# Strand by strand: designing a binder for a plant lectin domain

The target is a SUEL-type lectin domain-containing protein from Acereae, the maple group of plants. The sequence used here may be just one domain of the full protein.

Target sequence: MNKDVNTLVLLEEISSNPSLVSFKTVVVGTACGNAYENKTLELSCQGRPIAGVLFASFGDPRGSCGSFTKGTCDAQEDVLSIIQKECIAKESCSIQVIEEKLSKTSCKNIVKRLAVEAVC

The binder is a minibinder of 85 residues, built largely from β-strands. It docks against a target surface centered on the strand that runs from V21 to V28. Around that strand lie more greasy residues, including L11, I14, L54, F55, L80 and V119, with a few polar or charged ones among them, notably Q84 and E117.

Starting design: QNSASPLRIEAAGKRKRLLIIKEKNKATFYFRQKNKLHKLEVTARGSDIEPSPSFKDGKFEIDIRVDGYRFRVIIDDNKVEIEAQ

A model of the two together, with the target as the first chain:
Amino acid sequence: MNKDVNTLVLLEEISSNPSLVSFKTVVVGTACGNAYENKTLELSCQGRPIAGVLFASFGDPRGSCGSFTKGTCDAQEDVLSIIQKECIAKESCSIQVIEEKLSKTSCKNIVKRLAVEAVC
Amino acid sequence: QNSASPLRIEAAGKRKRLLIIKEKNKATFYFRQKNKLHKLEVTARGSDIEPSPSFKDGKFEIDIRVDGYRFRVIIDDNKVEIEAQ
């Protein structure tokens, strides 16, 4: 429980029809991780369906959960779409980190990684 | 498999990401502030929601049209503001 300010502060705007829309805000979890090539990446929203994918990179991703970025080399094909197909609407998913399942990359002389951040 | 047309928008300015999932009457926004992932749901009563996002000056600005009314959602590192037009 965080006693600091809930930083999601909605400044109400005036409307003559206040029932037209409603706004609802909550802090949610993530299913996030990375795995090296030839391993399996497991993602789970712990009993809730995975709602979407914020980040996916296969190659040389940098950073950690919450701060992933793509590195200097990355997949040539749309890895984000592959992760979406494997994970969306499921409570958990398991991704084999191999080029056959994901994509070839421009990476040379490194062991590649898959990094994914999904929202619950 | 989705009859509604989910809109997934990623803006990567300085490691900032906004995911928008649009359904018929609902737009859901996912974004990070202060290392927490926030979910904002905007639900319209019986009307389609039309979000139109942009990224300016380090902020996400999303124009939302509902039944001729317009709102602007502004998301920065610390807060979410909603302005009617």
């Amino acid at each position: 429980m965080n006693k600091d300010v809930n930083t999601l502060v909605l400044l109400e705007e005036i409307s003559s029809n206040p029932s037209l829309v409603s706004f609802k805000t909550v802090v949610v979890g993530t299913a996030c991780g990375n795995a090296y090539e030839n391993k399996t990446l497991e993602l789970s929203c712990q009993g809730r369906p995975i709602a979407g994918v914020l980040f996916a990179s296969f190659g040389d991703p940098r950073g950690s959960c919450g701060s992933f970025t793509k590195g200097t080399c990355d997949a040539q094909e749309d890895v984000l779409s592959i992760i979406q197909k494997e994970c969306i609407a499921k409570e958990s998913c398991s991704i084999q980190v191999i080029e056959e399942k994901l994509s070839k990359t421009s990476c040379k002389n490194i062991v590649k990684r898959l990094a994914v951040e999904a929202v619950c | 498999q989705n009859s509604a047309s989910p809109l997934r928008i990623e803006a990567a300015g300085k490691r900032k990401r906004l995911l928008i999932i649009k359904e018929k009457n609902k737009a859901t926004f996912y974004f990070r502030q202060k290392n927490k992932l926030h979910k904002l749901e905007v639900t319209a009563r019986g009307s389609d929601i039309e979000p139109s996002p942009s990224f300016k000056d380090g902020k996400f600005e999303i124009d939302i049209r509902v039944d001729g009314y317009r709102f602007r959602v502004i998301i920065d590192d610390n807060k979410v503001e909603i302005e009617a037009q």

In the starting model, the binder's strand 4 pairs with the target strand through backbone hydrogen bonds, from L37 with V28 to R45 with L20. Side chains on the binder's other strands fill in around this seam. The structures and the binding outcomes in this post are all computed, not measured in an experiment. Each mutant below is compared with the reference, meaning the best design up to that point.

## Strands 1 and 2, facing L54

The first mutant combined R8K on strand 1 with F31R on strand 3. Our model estimated that R8K plus F31R greatly diminished binding, so the reference stayed as it was. R8 had made only glancing contact with the target's V53 and Q84, and K8 gained a hydrogen bond to the backbone of L54. F31 had rested against the target's L8, while R31 found no lasting partner. Trading an aromatic ring for a charge beside a leucine probably cost something, but the two edits were not separated.

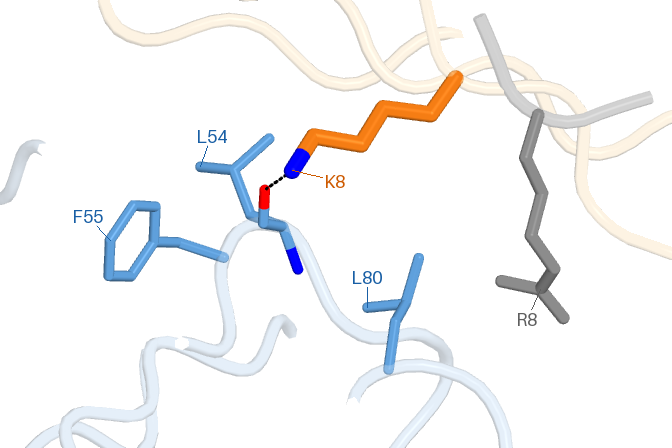
The R8K edit near the target's L54, F55 and L80, with the old side chain in gray, the new one in orange and the target's residues in blue. Dashes in these pictures mark polar contacts in a single prediction; the text counts only contacts that most of the models share.

The next mutant carried R17L on strand 2 and V42K on strand 4. The R17L and V42K change seems to hurt, and by a large margin in the prediction, so neither edit was kept. In the reference, R17 lay against the target's L54 and F55 and hydrogen-bonded to the backbone of F68, while V42 sat against F23. The model did not settle on a trustworthy arrangement for this mutant, so its new contacts cannot be read. Leucine cannot replace arginine's side-chain hydrogen bond, and lysine brings a charge to a greasy spot; either could have contributed.

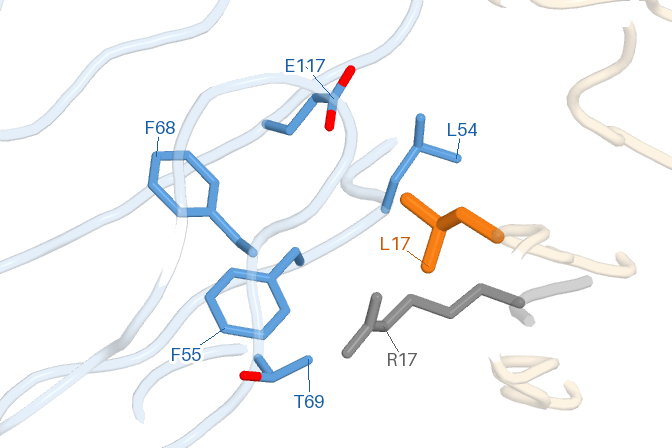
The R17L edit, shown with the target's L54, F55, F68, T69 and E117.

## Strands 3 and 8, from V119 to F23

Here Y30I on strand 3 was paired with I82K on strand 8. When Y30I and I82K are introduced, the modelled complex with the target is much weaker, and the reference did not change. Y30 had covered the target's V28 and V119; I30 kept only V119. I82 had nestled against L10 and F23, and K82 held on to neither. Some contacts to L54 shifted too, with L19 and L37 gaining it and R17 losing it. The likeliest reason is the loss of greasy contact at both positions, with a charge added at one of them.

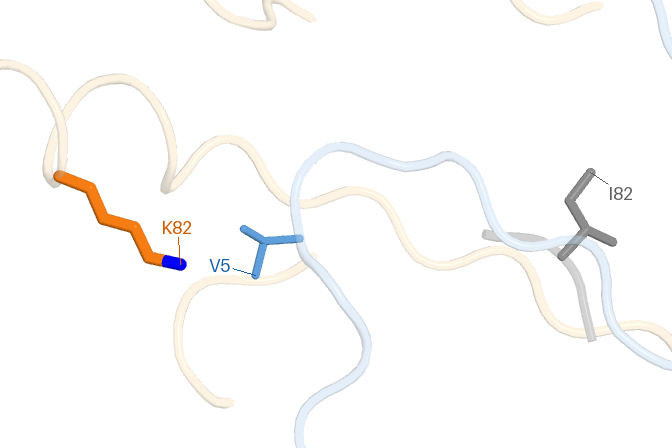
The I82K edit, shown with the target's V5.

R32W, also on strand 3, came together with E83I on strand 8. The R32W and E83I variant should bind the target less tightly than the reference, according to the prediction, and it was set aside. R32 had packed against the target's G66 and formed a salt bridge with E117. W32 touched more residues, namely T30, G66 and E117, and even hydrogen-bonded to E117. Position 83 had no steady contact before or after. A plausible reading is that the neutral tryptophan could not make up for the lost pairing of opposite charges, though E83I was present as well.

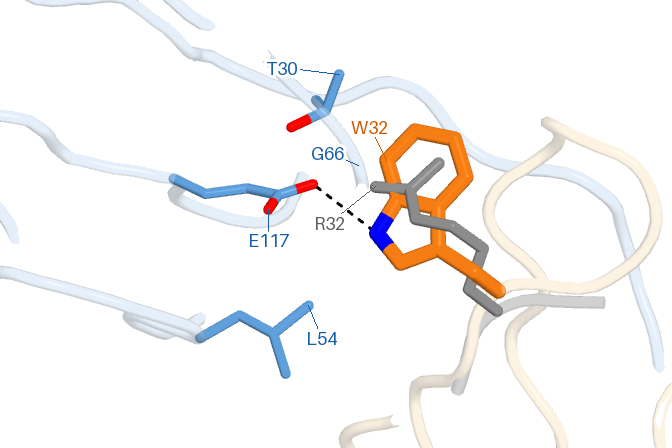
The R32W edit, shown with the target's T30, L54, G66 and E117.

## Strands 1 and 2 again

R8K was tried once more, this time with I21V on strand 2. Our model estimated that R8K plus I21V diminished binding, and the reference held. As before, K8 hydrogen-bonded to the backbone of the target's L54. I21 and its slightly smaller replacement V21 both only grazed A51, and the binder's L37 picked up a contact with L54. Nothing in these contacts accounts for the drop, since on paper the mutant gained more than it lost.

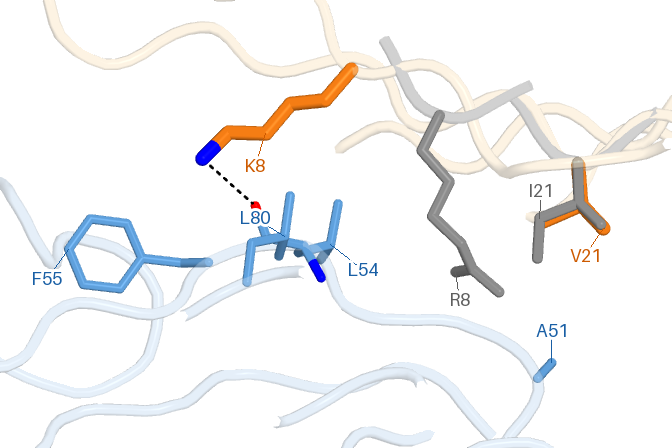
The R8K and I21V edits near the target's A51, L54, F55 and L80.

## Strand 4 and strand 7, on either side of the seam

This mutant joined L37V on strand 4 with F71W on strand 7. The L37V and F71W change seems to help in the prediction, and both edits were carried into a new reference. V37 kept its backbone pairing with the target's V28 and its packing on V28 and T30, but gave up L37's contact with V119. W71 kept V21, which F71 had already covered, and added F23. That extra aromatic contact may be what paid off, although the pair was only tested together.

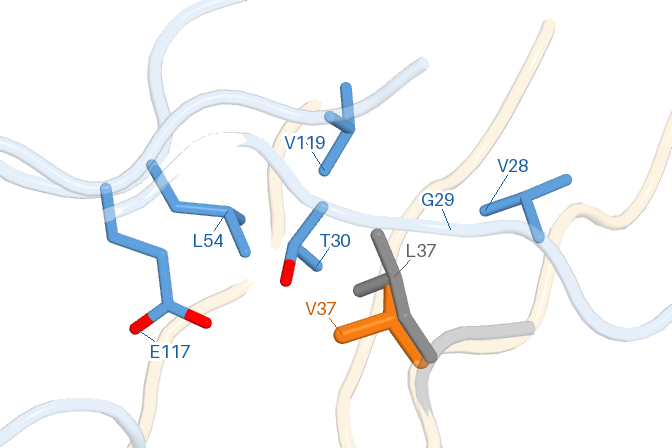
The L37V edit, shown with the target's V28, G29, T30, L54, E117 and V119.

## Strand 1 beside L80

Starting from that new reference, R8V on strand 1 was combined with Q33L on strand 3. When R8V and Q33L are introduced, the complex with the target is predicted to be tighter, and both edits joined the reference. R8 had only brushed V53, L54 and L80, whereas V8 settled firmly against L80. Position 33 had no steady target contact with either residue. Elsewhere, the binder's P6 moved onto the target's Q84 and H38 onto V27. A small greasy side chain probably suits the leucine better than a charged one, but any part played by Q33L remains unknown.

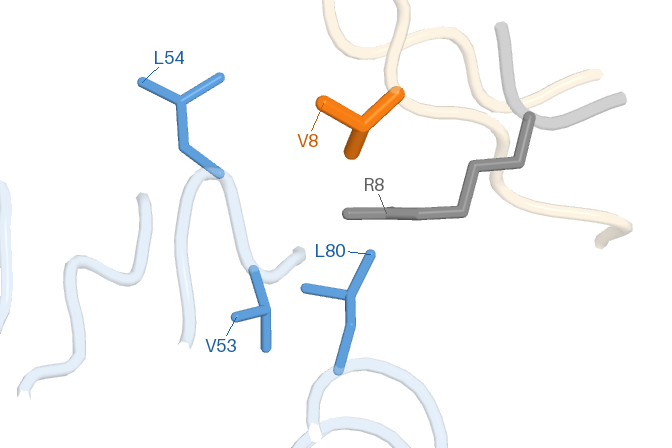
The R8V edit, shown with the target's V53, L54 and L80.

## The end of strand 8

D76S, in a loop, and A84R, near the end of strand 8, were tried next. The D76S and A84R variant should bind the target about as well as the reference, by the model's estimate, so the reference was left alone. Position 76 touched nothing steadily in either version. A84 had sat against the target's I14, and R84 lost that contact. Alanine is small, so the contact it gave up was probably a minor one.

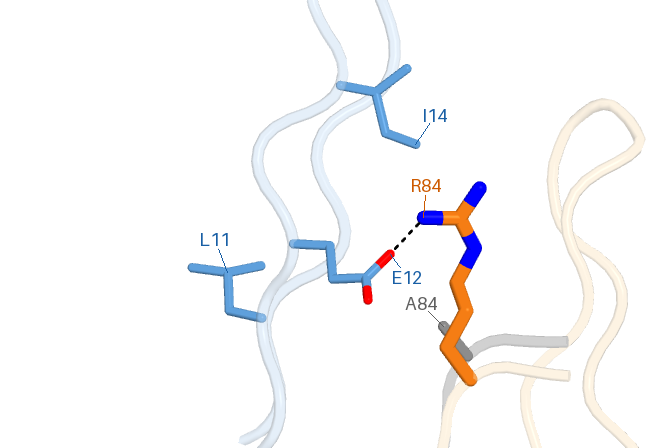
The A84R edit, shown with the target's L11, E12 and I14.

## Along strand 4, from V28 to L20

K34R, in a loop, was paired with H38T on strand 4. Our model estimated that K34R plus H38T did not meaningfully change binding, and the reference stayed. Position 34 had no steady contact as lysine or as arginine. H38 had rested on the target's V27; T38 leaned on T25 instead. One modest contact replaced another, which fits the flat result.

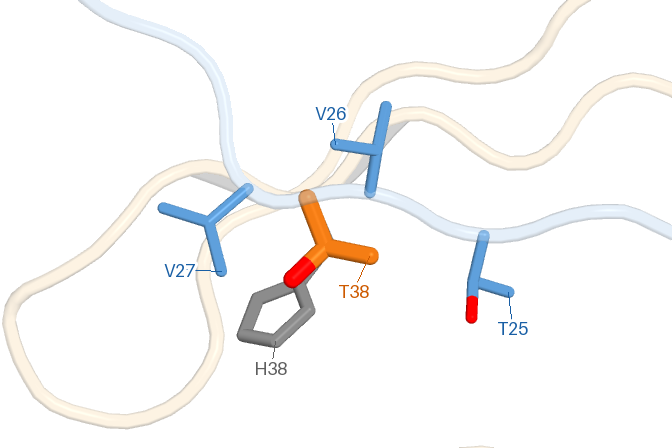
The H38T edit, shown with the target's T25, V26 and V27.

K34R returned, now with K39R on strand 4. The K34R and K39R change seems to do almost nothing in the prediction, so it was not adopted. R39 kept everything K39 had: the backbone pairing with the target's V26 and the packing on V26 and V28. Arginine and lysine are both long and positively charged, so an even result is no surprise.

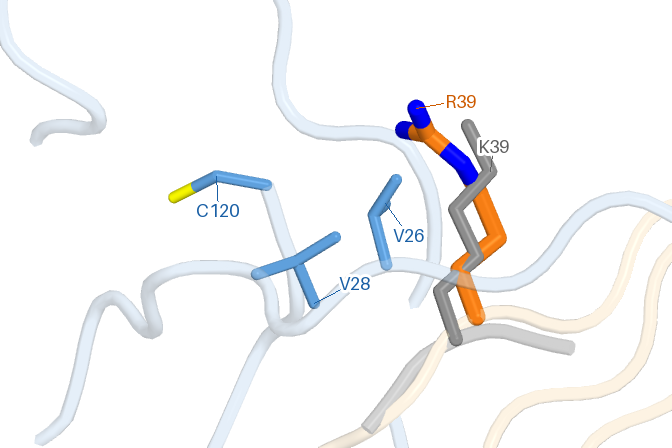
The K39R edit, shown with the target's V26, V28 and C120.

Next, H38T reappeared beside R45K, which lies in the loop just past strand 4. When H38T and R45K are introduced, the complex with the target is predicted to be no different to speak of, and the reference carried on. T38 now made only light contact with T25, V26 and V27. R45 had packed on the target's S19 and paired backbone to backbone with L20, while K45 merely skimmed both. The contacts look thinner than the even verdict would suggest, and they don't explain why nothing was lost.

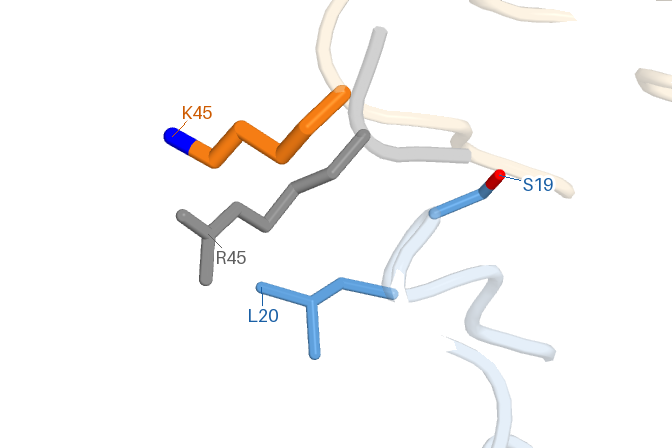
The R45K edit, shown with the target's S19 and L20.

## Strands 1 and 7, toward F55 and F23

E10K on strand 1 was combined with V73D on strand 7. The E10K and V73D variant should bind the target less tightly than the reference, by prediction, and neither edit was kept. E10 had lightly touched the target's F55, and K10 had no steady contact. V73 and D73 both only grazed F23. Around them the binder rearranged: V8 lost L80, and P6 left Q84 for L54. A4 gained a backbone hydrogen bond to Q84, and R15 gained T69. Placing a charged aspartate near a phenylalanine may have hurt, but the pair doesn't show which edit mattered.

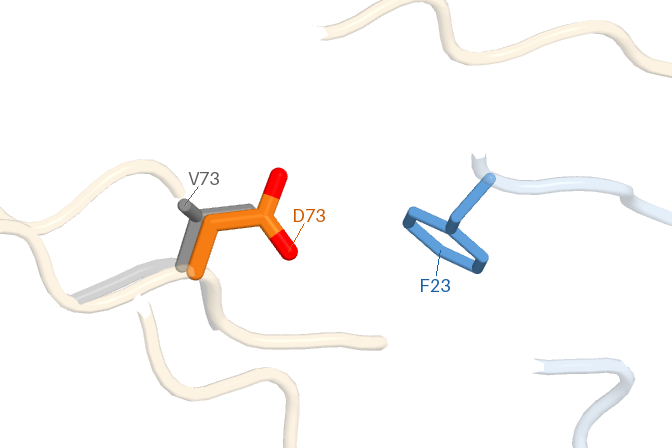
The V73D edit, shown with the target's F23.

The following mutant changed two aromatic residues on strand 7, Y69F and W71F. Our model estimated that Y69F plus W71F left binding about the same, so the reference was retained. Y69 had packed on the target's L20, and F69 lost its steady contact. W71 had covered V21 and F23, and F71 covered both as well as I14. P6 also let go of Q84. Phenylalanine is still a large aromatic, which may be why position 71 kept its grip.

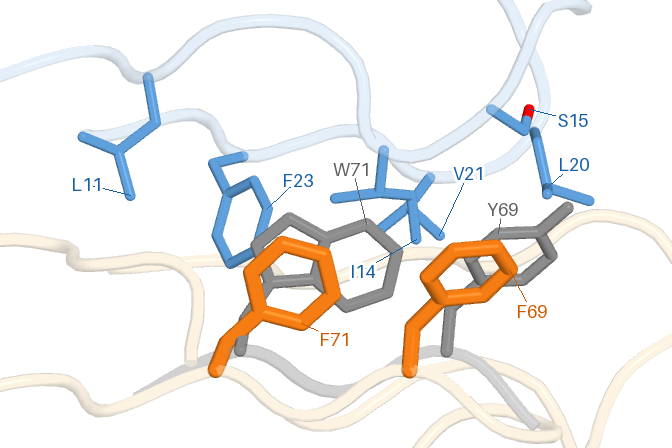
The Y69F and W71F edits near the target's L11, I14, S15, L20, V21 and F23.

## Strands 4, 6 and 8 around F23 and V21

E41R on strand 4 and I82V on strand 8 came as a pair. The E41R and I82V change seems to do little or nothing in the prediction, and the reference was unchanged. R41 kept the backbone pairing with the target's K24 that E41 had made. I82 had packed on L11 and F23; V82 held F23 and swapped L11 for V9. Valine is smaller than isoleucine but still greasy, which fits the even outcome.

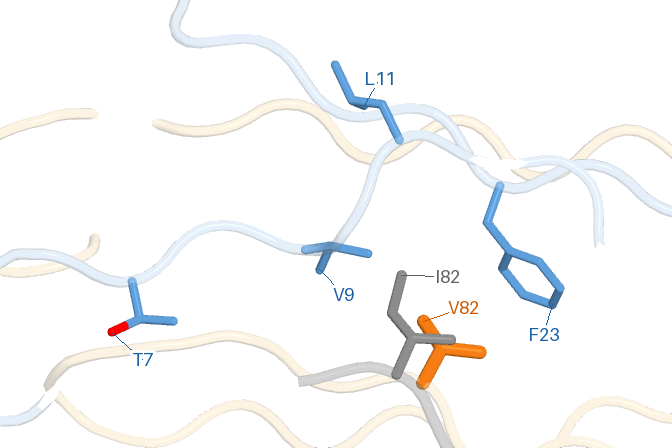
The I82V edit, shown with the target's T7, V9, L11 and F23.

A44Y on strand 4 was then joined with V66Y on strand 6. When A44Y and V66Y are introduced, the complex with the target is predicted to be weaker, so the reference stayed put. A44 had scarcely met L20 and V21, while Y44 packed on V21. V66 had packed on V21, and Y66 reached L20 too. R15 and V80 also gained contacts, with T69 and L8. More contact came with a worse verdict, perhaps because two bulky rings crowd this spot, though the contacts alone don't show it.

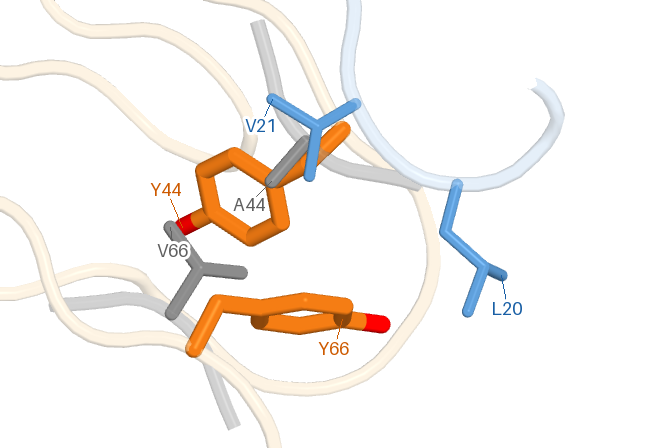
The A44Y and V66Y edits near the target's L20 and V21.

## Strands 2 and 7, near L20

K16I on strand 2 accompanied Y69F on strand 7. The K16I and Y69F variant should bind the target less tightly than the reference, by the model's estimate, and it was not kept. Position 16 had no steady target contact before or after. F69 gave up Y69's packing on L20 and only grazed N17. L40 also lost its contact with F23, while R15 gained T69. Y69F had come out level when paired with W71F, so the loss at L20 is not enough to explain the drop; the missing greasy contact at F23 may have added to it.

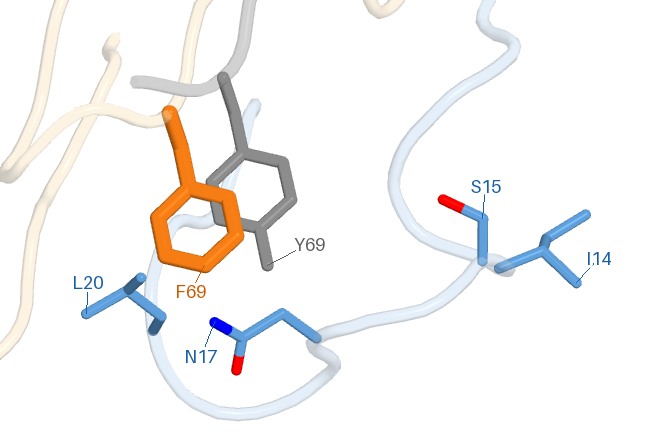
The Y69F edit, shown with the target's I14, S15, N17 and L20.

The overall best is therefore the starting design with L37V, F71W, R8V and Q33L, and it is predicted to bind far better than the start.

Final design: QNSASPLVIEAAGKRKRLLIIKEKNKATFYFRLKNKVHKLEVTARGSDIEPSPSFKDGKFEIDIRVDGYRWRVIIDDNKVEIEAQ

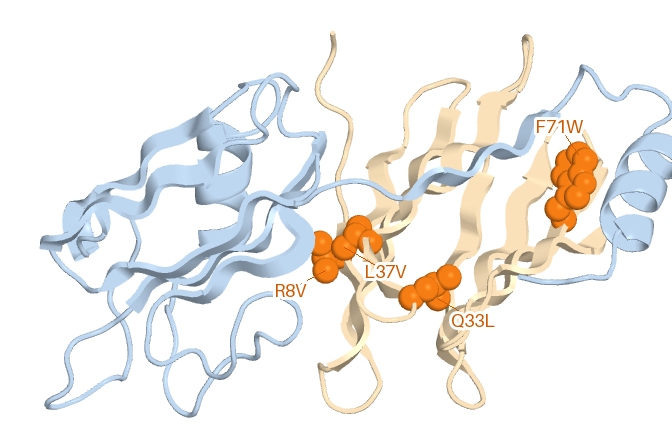
The whole final complex, with the target in pale blue, the binder in pale orange and the side chains that differ from the start as orange spheres.

## What this target wants from a binder

The predictions favor a binder whose strand 4 runs alongside the target's V21 to V28 strand, pairing backbone to backbone from position 37 to position 45. Side chains there have some freedom: K39R, E41R and H38T all left predicted binding level in the pairs tested. Valine at 37 belongs to an improved pair, so it is a sensible choice, if not a proven one.

Around that seam, the site favors greasy side chains of the right size. Position 82 wants isoleucine or valine against F23, and the pair that put lysine there fell sharply. Position 71 wants a large aromatic over V21 and F23, with tryptophan or phenylalanine both serviceable. Position 8 looks best as valine against L80, since both pairs with lysine there lost ground despite a new hydrogen bond. Tyrosine at 69 is the safer choice, because phenylalanine was level in one pair and worse in another.

Two arginines seem worth keeping: R17, which reaches L54, F55 and the backbone of F68, and R32, which pairs its charge with E117. Each was replaced only alongside another edit, so the case for them is suggestive rather than closed.

As for what to avoid, the predictions lean against lysine at 42 or 82, where the binder meets F23, and against tyrosines at 44 and 66 together. The rule about charge is not universal, since arginine at 84, near I14, came out level. Extra contacts alone don't guarantee a better design either.